User: The target is the Treponema UPF0102 protein HMPREF1222_00687: MTEERLGPAGEAFAAKWLERNGYSVIARNWRTRTGEIDIIAEKNETLIFFEVKTLPHTAFTDLDIIVGNRKQERICKTAKYFLLTHRKYNKMHIRFDVLVLPFDPRTTEEAEPVHLENAFEDYI

The starting design is a 68-residue minibinder: MSEEEERELARRALRELVEYVRRNPGLKRLAAMLLIAFIEWVKKHGSERAKRIYIRLLQEALEEVRRQ

Modelled complex:
Amino acid sequence: MTEERLGPAGEAFAAKWLERNGYSVIARNWRTRTGEIDIIAEKNETLIFFEVKTLPHTAFTDLDIIVGNRKQERICKTAKYFLLTHRKYNKMHIRFDVLVLPFDPRTTEEAEPVHLENAFEDYI
Amino acid sequence: MSEEEERELARRALRELVEYVRRNPGLKRLAAMLLIAFIEWVKKHGSERAKRIYIRLLQEALEEVRRQ
Repeated sequence: MTEERLGPAGEAFAAKWLERNGYSVIARNWRTRTGEIDIIAEKNETLIFFEVKTLPHTAFTDLDIIVGNRKQERICKTAKYFLLTHRKYNKMHIRFDVLVLPFDPRTTEEAEPVHLENAFEDYI
Repeated sequence: MSEEEERELARRALRELVEYVRRNPGLKRLAAMLLIAFIEWVKKHGSERAKRIYIRLLQEALEEVRRQ
């Protein structure tokens, strides 16, 4: 018996939620040597790099819910590489967001994620 | 898992989060944002059990983060 993994299910839920909320999803699981970005999306002349966290059970028993400094650095480096290879986005405002799903996306259809806009900044 | 067991796990995890933020002060804003958002999420969408366990613990963690 194969169970759908929580991470991919959470990212799929997040992508659908974003599209229903006016975002245009450009890429999912965009990987380079420097790291991975879960979702890249565009809205209102803003390019947004999303980290998705899924916490379906005791939502606050896992320290992984905070995006630590090393992870932020990897996301920022990876985002810079995306911009270098996709020059049409060079003049857009850039934002880094976190979406948290404090529910099981595999069994929950009408739940609202926690959306932390501008959760961290690119220092350069 | 019993309610009391869940409360103790949550308390321990939030104490660890607060200490992690103390060691990494650049994370204070994100941690505060997260804690505020989770308090509101539990109030709006949480079960009665979740409200009993989490709201006070999250508020205490937020206060501790703000004092750093």

Where do they meet?

Reply: Every structure and outcome here is a model's prediction, with nothing measured by experiment. The site is largely hydrophobic, running from target F60, L63, I65 and I66 across to V100, P102, V114 and L116. The binder's second helix covers it with L27, L30, M33, L34, F38 and W41, while its first and third helices close around target F60. Binder R29 and W41 add hydrogen bonds to the backbone of target loops.

User: Call the best design so far the template. What does the binder edit H45Y do to the interaction?

Reply: It tightens the predicted interaction, so this mutant becomes the template. Both rings rest against target E112 from the far end of the second helix. The partner is unchanged, but tyrosine's larger face may cover the glutamate's carbon chain better.

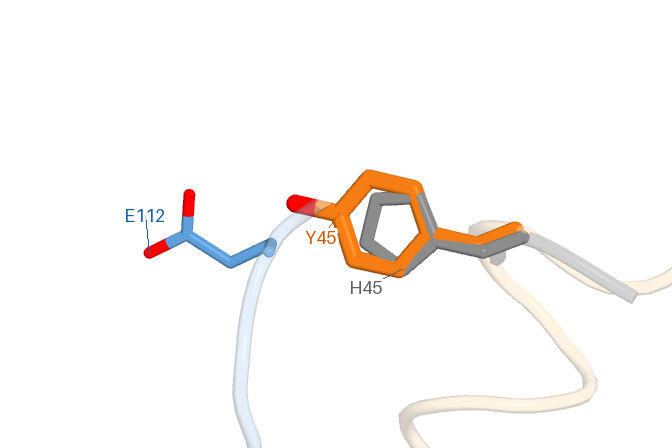
H45Y beside target E112, with the old side chain gray, the new one orange and the target blue. Throughout, dashed lines are the polar contacts of just the one model drawn; the text counts only contacts that most of the models share.

User: Where does the L30V mutant land relative to the template?

Reply: Far below it in the predictions. Leucine reaches from the second helix to target I66, V67 and A119, whereas valine only grazes target Q72 and A119. Binder L27 also loses target N69. Valine seems too short to fill the space.

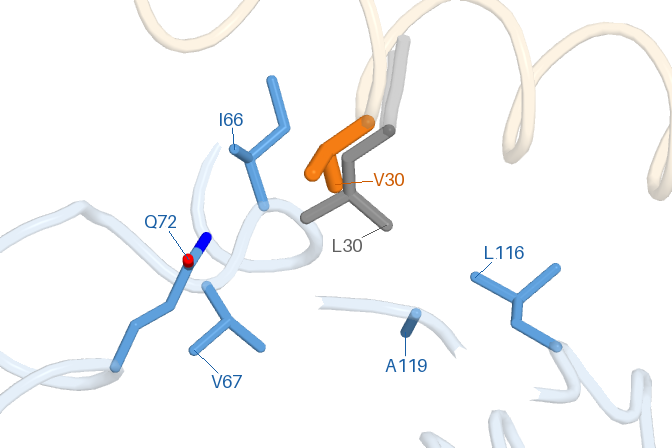
L30V with target I66, V67, Q72 and A119.

User: Suppose someone swaps in M33F. Is that an upgrade for binding?

Reply: No, a large predicted downgrade. Binder M33, midway along the second helix, lies against target L116. The mutant has no reliable placement, so its contacts are unknown, but a rigid ring may not fit where flexible methionine does.

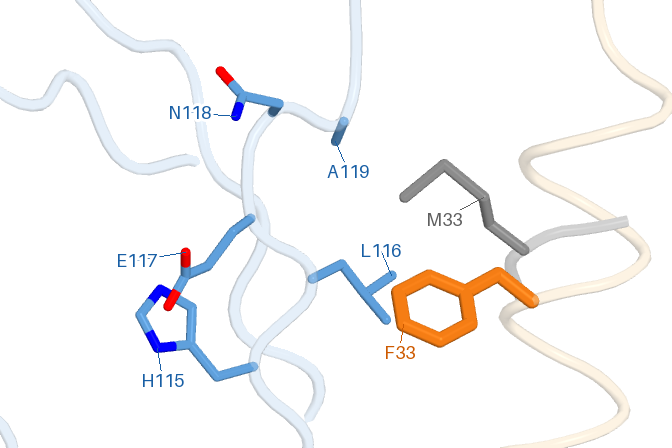
M33F near target L116, E117 and A119.

User: In which direction does L27N push binding?

Reply: Sharply downward, as modelled. Binder L27 starts the second helix and covers target G68 and N69. With asparagine, the arrangement of the complex becomes uncertain, perhaps because this end of the helix needs a nonpolar anchor.

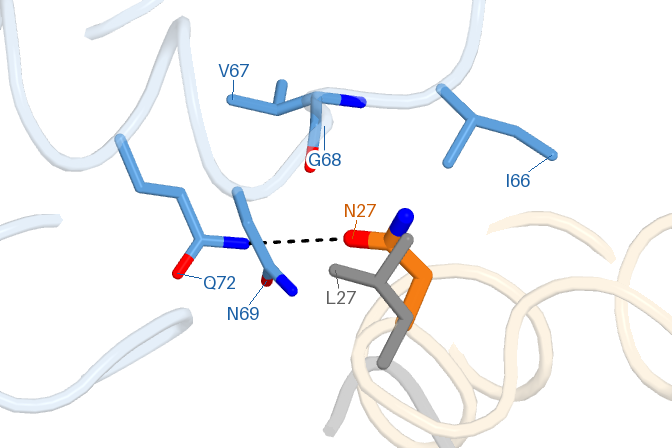
L27N beside target I66, G68 and N69.

User: Say what L34K does to the interaction.

Reply: It greatly loosens the computed interaction. Binder L34 sits between target I65 and L116 in the middle of the site, and the lysine mutant finds no convincing fit. The likely cost is burying a charge among hydrophobic side chains.

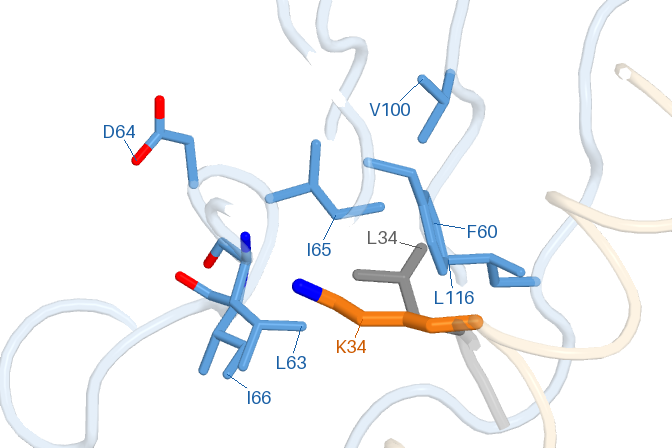
L34K among target I65, V100 and L116.

User: Where does Y45K land against the template?

Reply: Far below it, by prediction. The ring that lies on target E112 is gone, and the binder can no longer be placed with confidence. Lysine could in principle pair with glutamate, but an opposite charge appears to be no substitute for that packing.

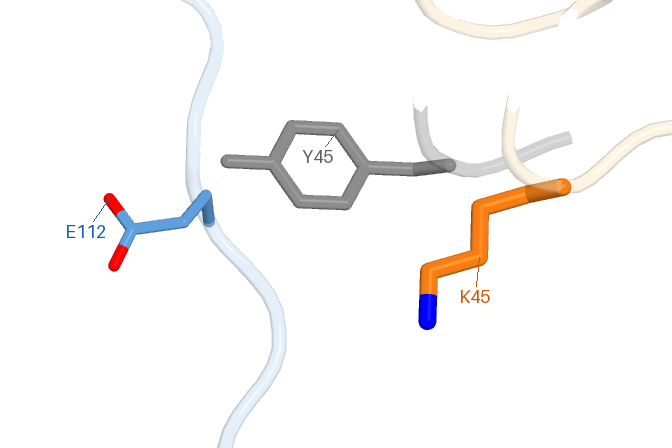
Y45K next to target E112.

User: Would A37L be an upgrade?

Reply: No, it is expected to be a severe downgrade. Binder A37, on the second helix, only brushes target V114 and L116, and leucine leaves the pose in doubt. A light contact need not mean spare room: the extra bulk may hold the helix off the target strand.

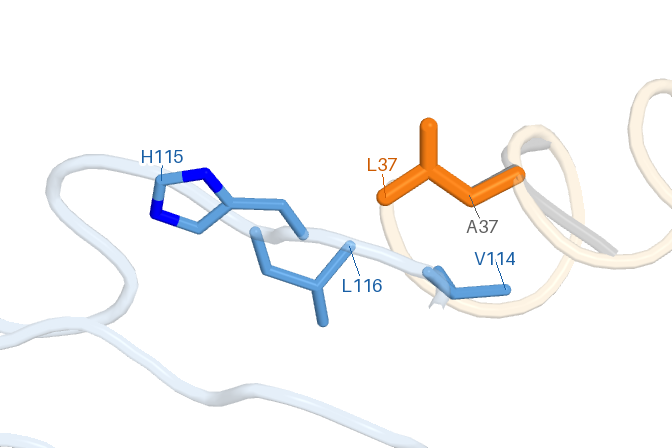
A37L laid onto the earlier design's pose, with target V114, H115 and L116.

User: Which way does L30N move binding?

Reply: Steeply downward in the model. Leucine's packing against target I66, V67 and A119 gives way to an uncertain pose. Asparagine probably sacrifices nonpolar surface without reaching a partner for its amide.

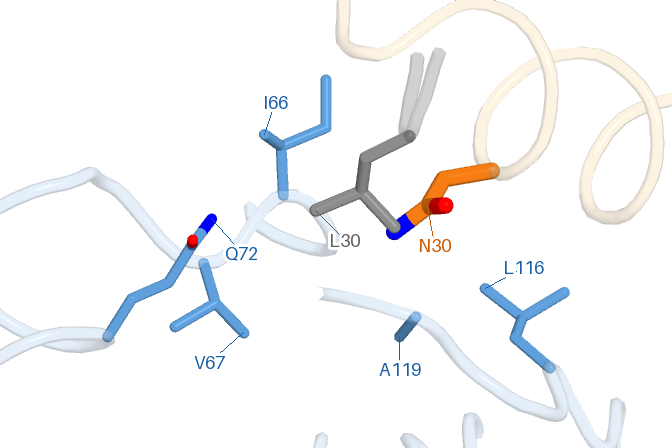
L30N with target I66, V67 and A119.

User: What does L30Q do to the interaction?

Reply: It tightens it, as predicted, and Q30 joins Y45 in the template. Glutamine keeps leucine's contact with target I66 and V67 and adds a hydrogen bond to the V67 backbone. It gives up target A119, and binder L27 loses target N69. Being a carbon longer than asparagine plausibly lets it both pack and reach the backbone.

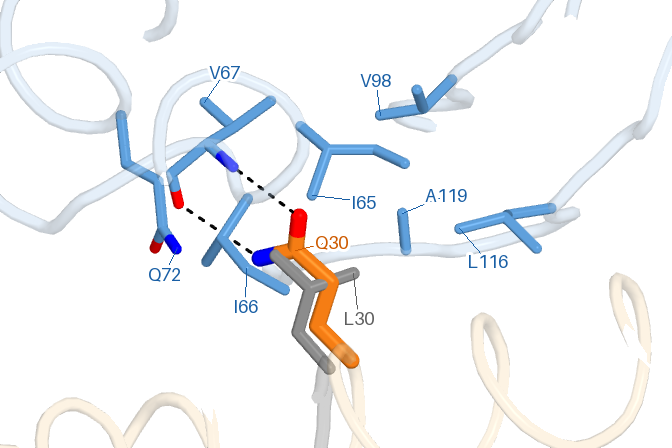
L30Q alongside target I66, V67 and A119.

User: Where does L17V fall relative to the template?

Reply: Its predicted place is far below. From the first helix, leucine spans target L63 and I66, while valine touches only L63. The shorter reach may be responsible, along with the poorer fit of a beta-branched residue in a helix.

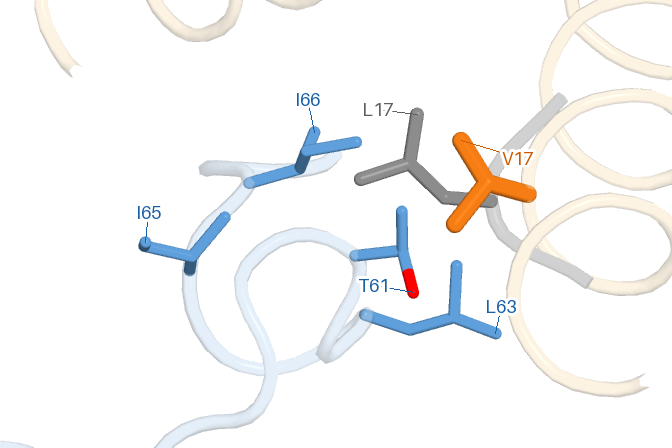
L17V facing target L63 and I66.

User: Suppose Q30Y goes in. Is that an upgrade?

Reply: No, a computed downgrade. Tyrosine retains glutamine's contacts, adds a hydrogen bond to the target I65 backbone and reaches target L116 and A119. However, binder L27 comes off target I66. The ring may crowd the helix out of position, so extra contacts do not guarantee a better design.

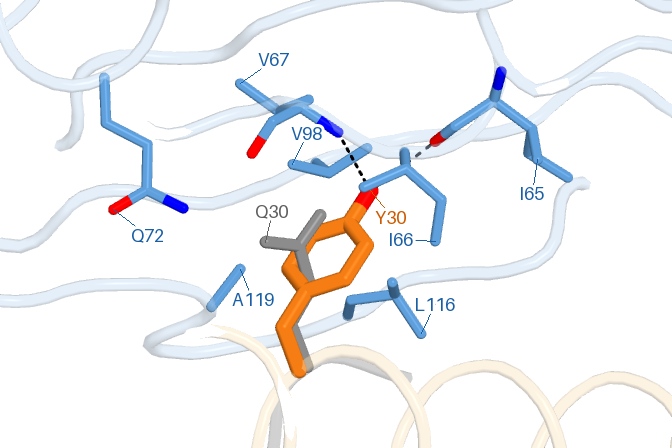
Q30Y among target I65, I66, V67, L116 and A119.

User: In which direction does L34S push binding?

Reply: Downward, according to the prediction. Serine stays against target I65 and hydrogen-bonds to its backbone, but loses target L116. Elsewhere, binder L17 gains target I65, binder A31 meets target I66 as binder Y20 leaves it, and binder R29 bonds to the target A119 backbone. These shifts apparently cannot repay the loss of a central hydrophobic side chain.

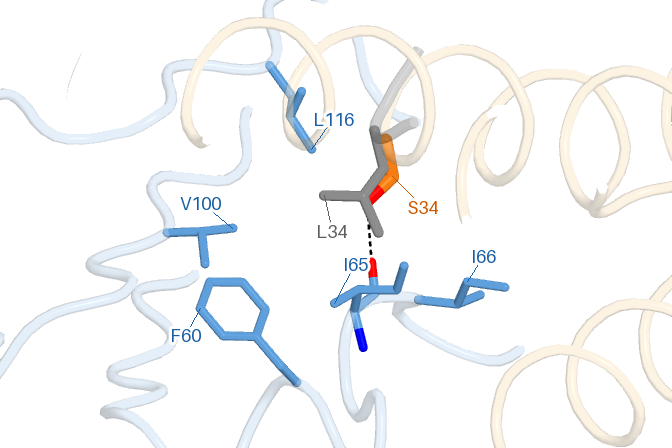
L34S with target I65, I66 and L116.

User: Say what L17K does to the interaction.

Reply: Nothing notable; the modelled interaction holds, and the template keeps L17. Lysine touches target L63 and I66, as leucine does, and hydrogen-bonds to the target F60 backbone. Binder R29 also gains a bond to the target A119 backbone. Unlike valine, lysine seems long enough to stand in for leucine while its charged tip finds a polar partner.

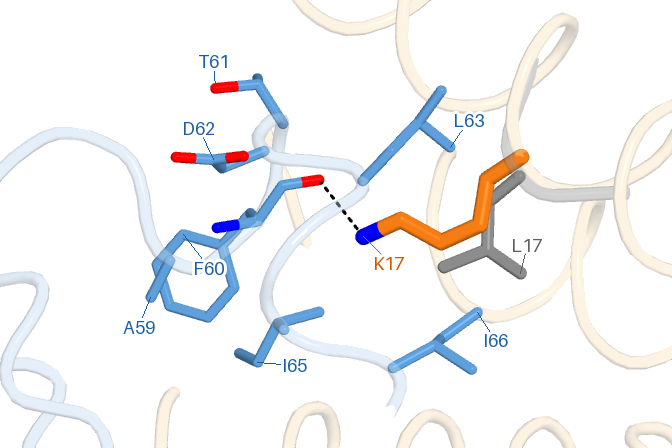
L17K near target F60, L63 and I66.

User: With Q30 in the template, where does M33F land?

Reply: Far below it in predicted binding. Here phenylalanine rests on target L116 just as methionine does, so the contacts do not explain the drop. Its poor showing with either L30 or Q30 in the binder suggests the ring's shape is at fault.

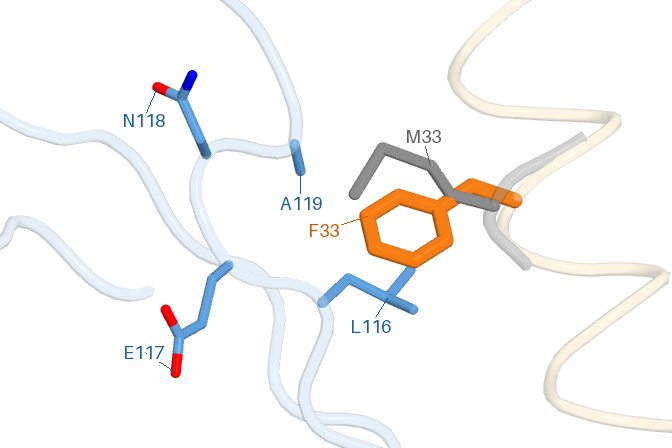
M33F beside target L116, E117, N118 and A119.

User: Would swapping in A37G be an upgrade?

Reply: Yes, a predicted upgrade, and the template takes G37 along with Q30 and Y45. Alanine skims target V114 and L116, and glycine skims only V114, so no new contact accounts for it. Glycine usually destabilizes helices, but taken with A37L, this suggests that less bulk lets the helix settle against the strand.

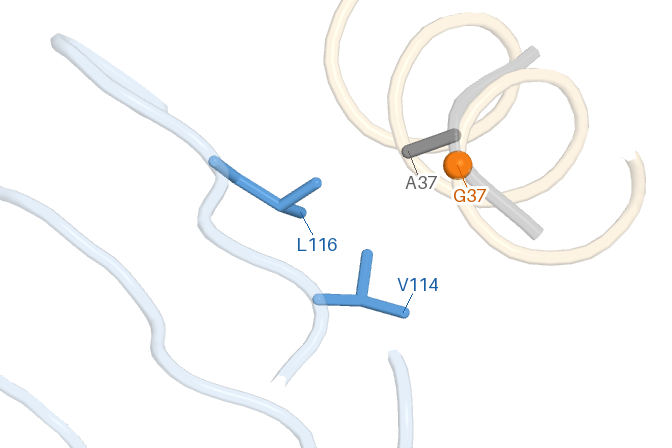
A37G opposite target V114 and L116.

User: Which way does Y45A push binding?

Reply: Downward, as computed. In this template, tyrosine lies against target A111 and E112, while alanine makes no lasting contact. A methyl group is probably too small to reach that loop.

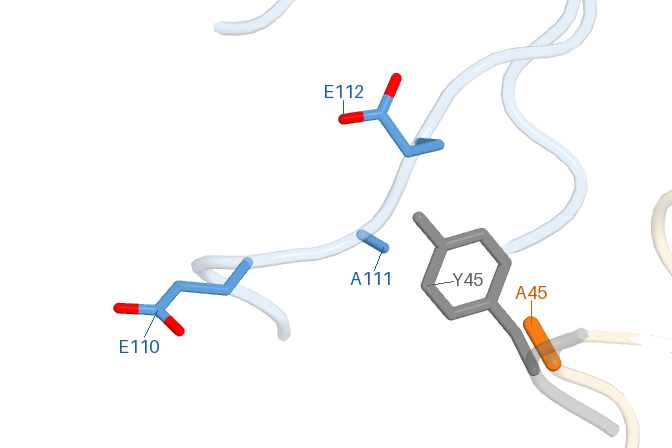
Y45A with target E110, A111 and E112.

User: What does A13S do to the interaction?

Reply: The predicted interaction is about the same, so the template keeps A13. Either residue touches target T61 from the first helix. The added hydroxyl appears to be tolerated without contributing much.

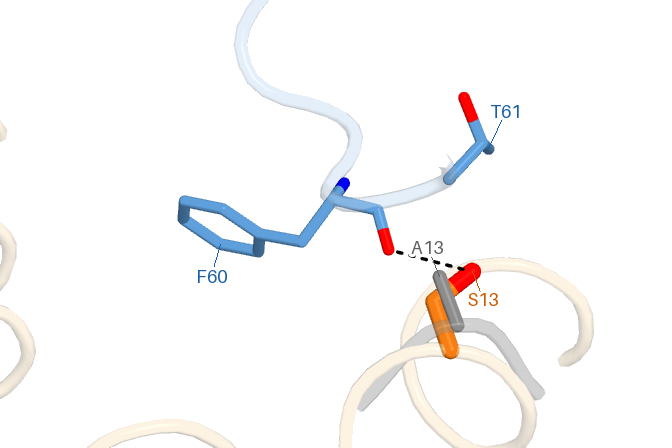
A13S next to target F60 and T61.

User: Where does the Y45I mutant land?

Reply: Below the template, in the model. Isoleucine keeps tyrosine's contact with target E112 but loses target A111. Hydrophobicity alone seems insufficient here, and a long, flat ring probably suits the loop better.

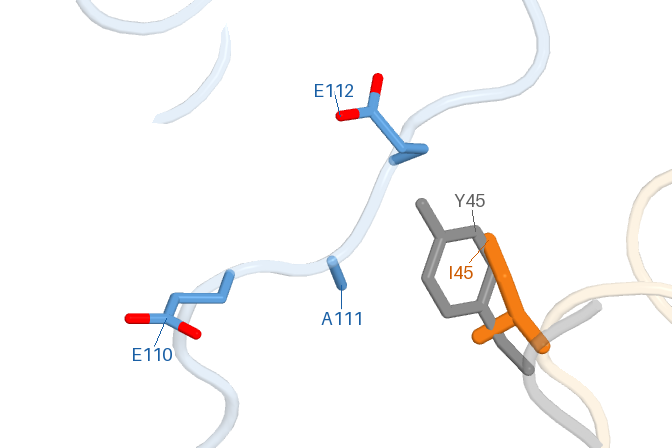
Y45I beside target A111 and E112.

User: Which design ranks best overall?

Reply: The L30Q/A37G/H45Y mutant, which is predicted to be far better than the start and has a confidently modelled interface. Its sequence is: MSEEEERELARRALRELVEYVRRNPGLKRQAAMLLIGFIEWVKKYGSERAKRIYIRLLQEALEEVRRQ

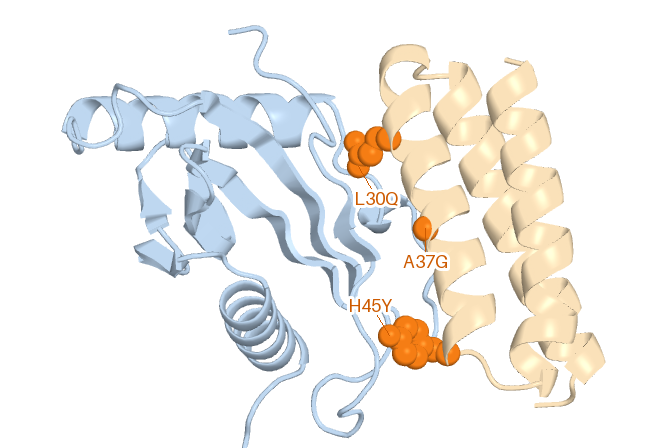
The whole final complex, with the target pale blue, the binder pale orange and the L30Q/A37G/H45Y positions as orange spheres.

User: What does this target want from a binder?

Reply: The predictions favor a helix with a hydrophobic middle: binder L34 between target I65 and L116, flexible binder M33 on target L116, and binder L27 over target I66 and G68. Binder F38 and W41 cover the patch around target P102 and V114, binder L14, Y54 and L58 surround target F60, and binder R29 bonds to the target N118 backbone, though no edit tests these.

Around that core, they favor glutamine at binder position 30 to reach the target V67 backbone, glycine at 37 where room seems scarce, and tyrosine at 45 against target A111 and E112. Binder position 17 accepts leucine or lysine, and 13 accepts alanine or serine.

On the binder, they disfavor valine at 17, asparagine at 27, short side chains or tyrosine at 30, phenylalanine at 33, charged or small polar residues at 34, bulk at 37, and losing the aromatic ring at 45.